# Substitutions in a minibinder against a DUF4428 protein

The target is a DUF4428 domain-containing protein from Lacticaseibacillus.

Target sequence: MKRLRKCLLCHKKLGLVKFKTADGYICKYCYRISSLDYTKTVTSMTLADLKQVVQQAPQEKMITDSANFMITRRINGYVLFDDQHELLCLPNNRRFSAVNLKPEYFPYDSIEVVQTLNEEIVVKGKHLCTVQVKIVFSKPRETTRSIVLIPKPIEVQANVYHTMLNLAEQITSQLRTLATVKDSN

Starting binder: GLDEFEDLTYEVLEEGKRTFKSKRAIKRFVRRRMRRAIRANADRLSEQEAYVIRMMVERILKNADL

Every structure and outcome here is computed, and none is measured.

## Trial 1

Q: Does E6Q with A64G hurt or help predicted binding?

A: It hurts, so the starting binder remains the incumbent, the best design so far. In the binder's first helix, E6 forms a salt bridge with target R32. Glutamine still hydrogen-bonds to target R32 and Y38 but has no charge. In the binder's closing loop, glycine gives up most of A64's contact with target F19. Either loss could be responsible.

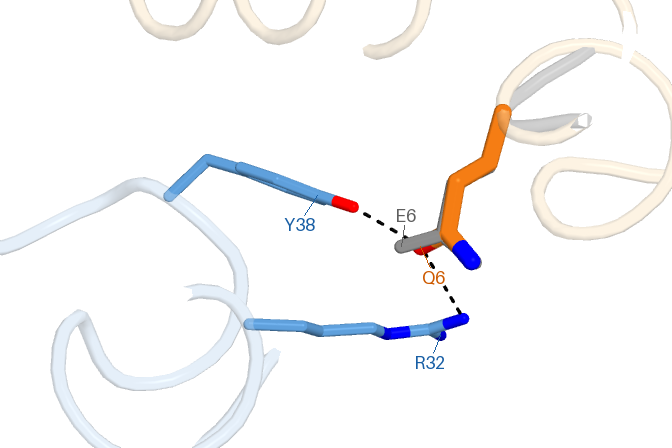
E6Q near target R32 and Y38, with the old binder overlaid on the new pose and the old side chain gray, the new one orange and target residues blue. Throughout, dashed lines are the polar contacts of just the one model drawn; some don't hold up in repeat predictions, and the text doesn't count them.

## Trial 2

Q: True or false: Y10H with E49Y weakens predicted binding.

A: True. Binder Y10, in helix 1, lies against target V17, F19 and K28 and hydrogen-bonds to Y38. Histidine keeps only F19 and K28, so a smaller, more polar ring may cover this greasy patch poorly. The new tyrosine in helix 3 merely grazes target Y105.

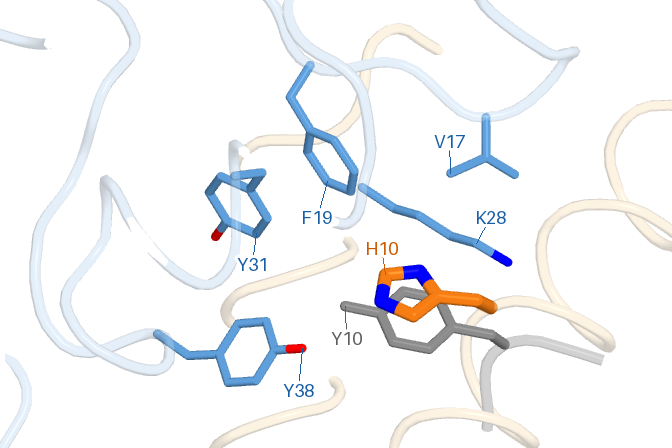
Y10H with target V17, F19, K28, Y31 and Y38.

## Trial 3

Q: Do K17L and R18F make the modelled binder bind better?

A: No, predicted binding stays about the same, and the incumbent stands. In helix 1, leucine loses K17's hydrogen bond to the backbone of target L16, but it touches L16 and V17 and removes a positive charge near target K18. These effects may cancel. Binder R18 only brushes target L16, and phenylalanine finds no lasting partner.

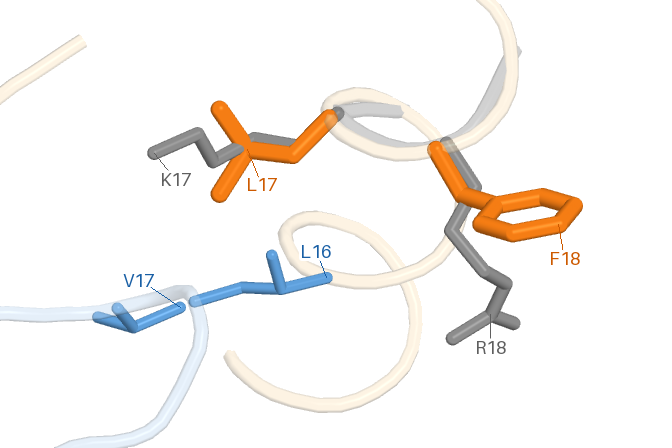
K17L and R18F near target L16 and V17, with the old binder overlaid on the new pose.

## Trial 4

Q: With L2E and A64H, is the binder expected to hold on as well as before?

A: No, its predicted hold is far weaker. No reliable binding arrangement emerges, so there are no new contacts to read. Binder L2, in helix 1, has no stable target contact to lose, whereas A64 rests on target F19. Histidine may fit poorly there, although L2E cannot be excluded.

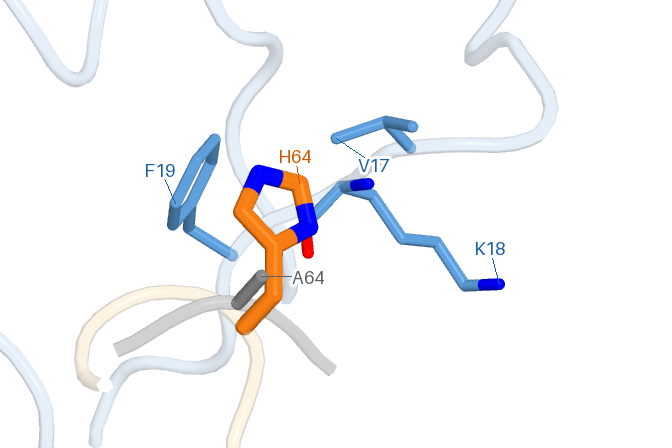
A64H near target V17, K18 and F19, with the variant overlaid on the earlier design's pose.

## Trial 5

Q: What do E49W and A64W do to predicted binding?

A: They impair it. Binder position 49 stays clear of the target. Tryptophan at 64 still touches target F19, but the binder shifts, and its D65 loses the salt bridge to target K18 while gaining a hydrogen bond to Y25. The large ring may displace the loop.

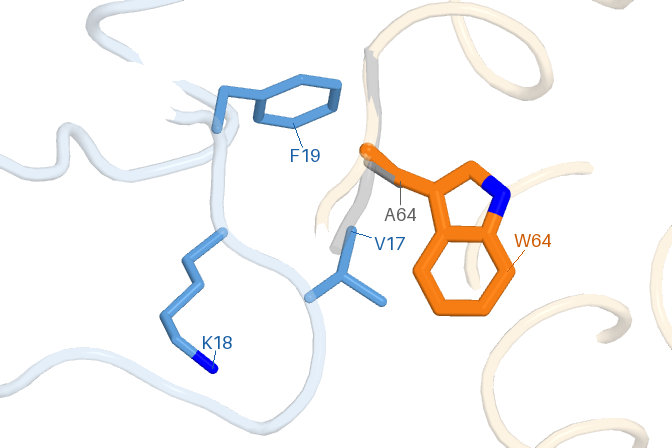
A64W near target V17, K18 and F19, with the old binder overlaid on the new pose.

## Trial 6

Q: Might Y10I with D65L make this a weaker binder in the model?

A: Yes, a weaker one. Isoleucine touches target K28 and Y38 but leaves V17 and F19. In the closing loop, leucine keeps D65's backbone hydrogen bond to target K18 and adds contact with K20, but cannot form the salt bridge with K18. Lost aromatic packing and lost charge pairing are both plausible causes.

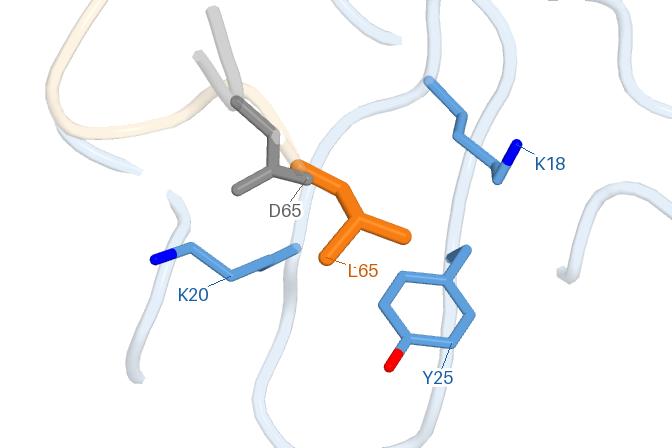
D65L with target K18, K20 and Y25.

## Trial 7

Q: Does Q48N with R59A hurt or help predicted binding?

A: It helps, and this becomes the incumbent. Both sit in helix 3. Binder Q48 skims target I71, and asparagine makes no lasting contact. Alanine preserves R59's backbone hydrogen bond to target Y31 and its contact with Y38. As the binder repositions, its N63 gains packing against target T41 and V42 and a hydrogen bond to the V42 backbone. Removing the long arginine may let the helix settle, though neither substitution is tested alone.

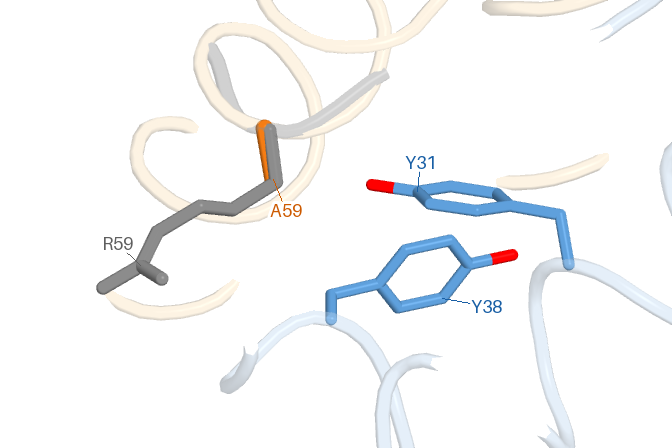
R59A near target Y31 and Y38, with the old binder overlaid on the new pose.

## Trial 8

Q: True or false: L13E with A64F weakens predicted binding.

A: True, and by a wide margin, with no trustworthy placement of the binder. Its L13, in helix 1, normally lies against target V17, a nonpolar partner ill suited to glutamate. Phenylalanine also adds bulk where alanine meets target F19. Either could disrupt the fit.

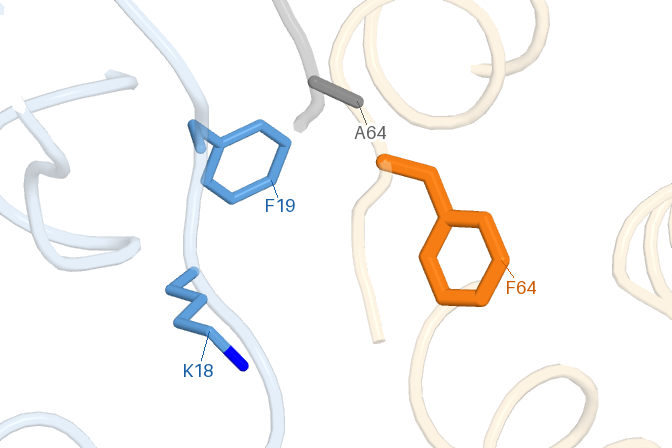
A64F with target K18 and F19.

## Trial 9

Q: Do A59F and I60L make the modelled binder bind better?

A: No, predicted binding is worse. Phenylalanine spreads across target Y31 and the loop from Y38 to T41. Next along helix 3, leucine keeps I60's contacts with target F19 and Y38 and adds Y31. However, binder N63 loses target F19 and Y31, including the Y31 hydrogen bond. Bulk at 59 may prevent N63 from seating well, so extra contacts need not mean a better design.

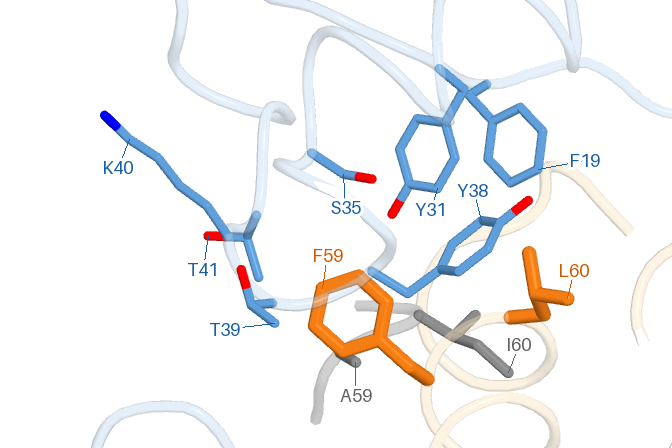
A59F and I60L with target F19, Y31, S35 and Y38 through T41.

## Trial 10

Q: With E6Y and A64W, is the binder expected to hold on as well as before?

A: No, its predicted hold is much poorer. Tyrosine lies against target R32 and Y38 but lacks E6's salt bridge and hydrogen bond. Tryptophan still meets target F19, while binder N63 loses contact with target T41 and its hydrogen bond to V42. The two substitutions may disturb separate anchors at once.

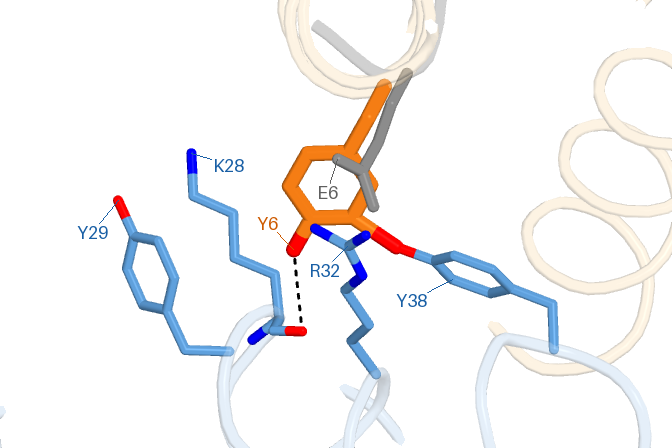
E6Y with target K28, Y29, R32 and Y38.

## Trial 11

Q: What do Y10F and V52G do to predicted binding?

A: They enhance it, giving a new incumbent. Binder Y10 enters this trial touching target V17, F19 and K28, already without its Y38 hydrogen bond. Phenylalanine sits against F19, K28 and Y38, suggesting that the ring matters more than the hydroxyl. In helix 3, V52 has no stable target contact, and glycine just grazes target R95. The binder shifts so that its E14 reaches target L16 and its D65 reaches K20. The gain cannot be assigned to either substitution alone.

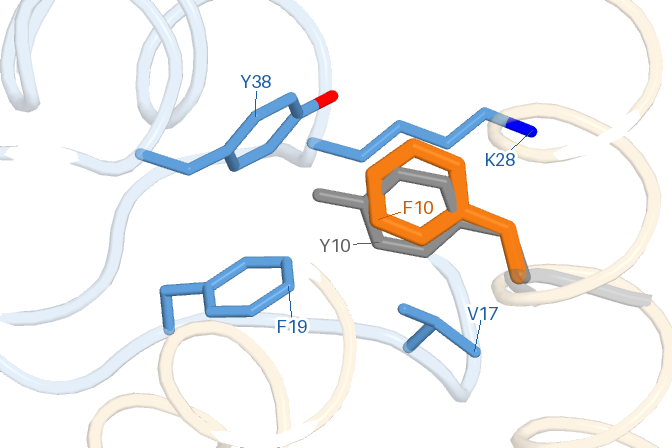
Y10F near target V17, F19, K28 and Y38, with the old binder overlaid on the new pose.

## Trial 12

Q: Might S46I with A64F make this a weaker binder in the model?

A: Yes, a far weaker one. Isoleucine, in a binder loop, finds target P91 where serine has no regular partner. Phenylalanine, despite its size, scarcely reaches target K18 and F19, and binder N63 loses its backbone hydrogen bond to target K20 and its contact with T41. Again, a ring at 64 may unseat its neighbours.

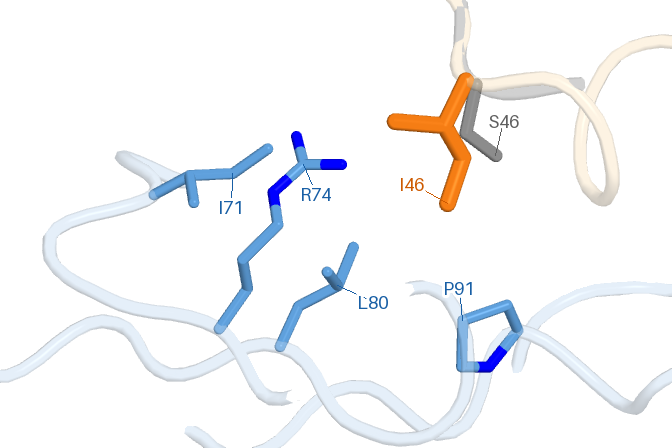
S46I near target I71, R74, L80 and P91, with the old binder overlaid on the new pose.

## Trial 13

Q: Does E6V with D65S hurt or help predicted binding?

A: It hurts. Valine retains only E6's packing against target Y38. Serine keeps the backbone hydrogen bond to target K18 but loses the salt bridge and the K20 contact. Binder D3 now pairs with target R32, apparently without making up for the two missing carboxylates.

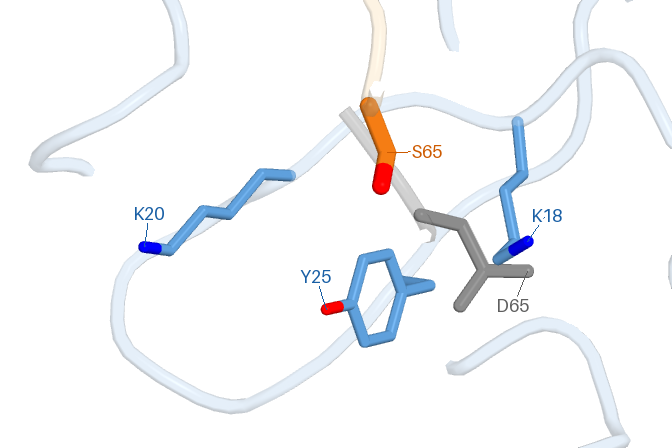
D65S with target K18, K20 and Y25.

## Trial 14

Q: True or false: E14S with N63D weakens predicted binding.

A: True. In helix 1, the short serine largely loses E14's packing against target L16 and V17, which may be the cost. Aspartate keeps N63's hydrogen bonds and packing and adds target T43, so the contacts show no obvious penalty there, though its charge could be unfavorable.

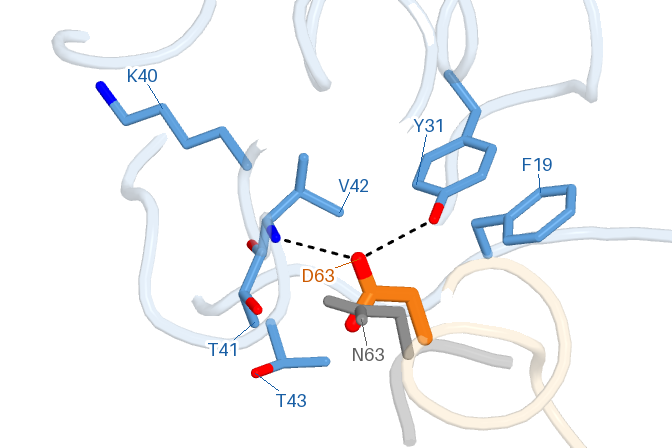
N63D with target F19, Y31 and K40 through T43.

## Trial 15

Q: Do E49T and D65G make the modelled binder bind better?

A: No, predicted binding drops. Binder position 49 has no lasting target contact either way. Glycine loses D65's whole hold on target K18, K20 and Y25, even the backbone hydrogen bond, making it the likelier cause.

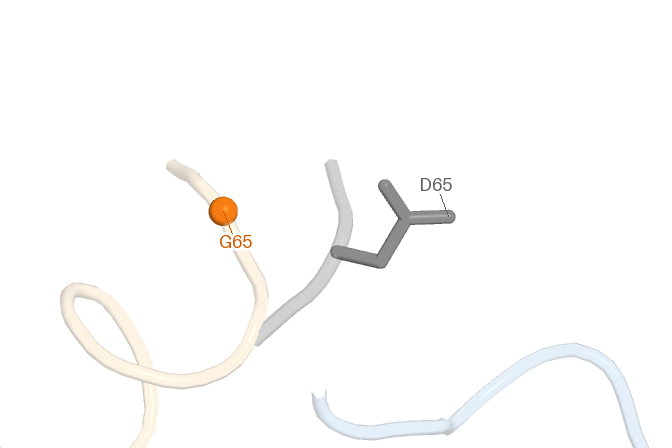
D65G, with the old binder overlaid on the new pose and no target residue near enough to draw.

## What the predictions favor

The best design comes from trial 11 and carries Y10F, Q48N, V52G and R59A. Its modelled interface is confident, and its predicted binding is far better than the starting binder's.

Final binder: GLDEFEDLTFEVLEEGKRTFKSKRAIKRFVRRRMRRAIRANADRLSENEAYGIRMMVEAILKNADL

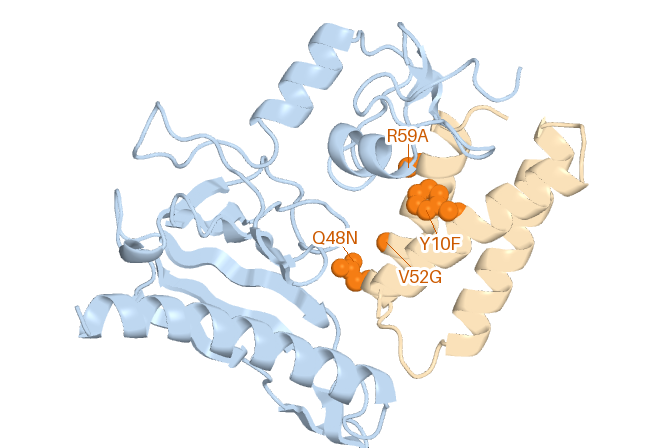
The final complex, with the target pale blue, the binder pale orange and side chains that differ from the start as orange spheres.

Because substitutions come in pairs, each preference is an inference. The predictions favor a nonpolar core over target V17, F19 and Y38, formed by a phenyl ring at binder position 10 together with L13, M56 and I60. Binder E14 adds a side chain long enough to reach target L16 and V17. Acidic residues are favored at binder positions 6 and 65, pairing with target R32 and K18.

Alanine is favored at binder positions 59 and 64. It appears to leave room for binder N63 to hydrogen-bond with target K20, Y31 and V42, and for the closing loop to lie along K18.

The predictions argue against rings at binder positions 59 and 64, glycine at 64 or 65, histidine or isoleucine at 10, a charge at 13, and neutral replacements for the acids at 6 and 65.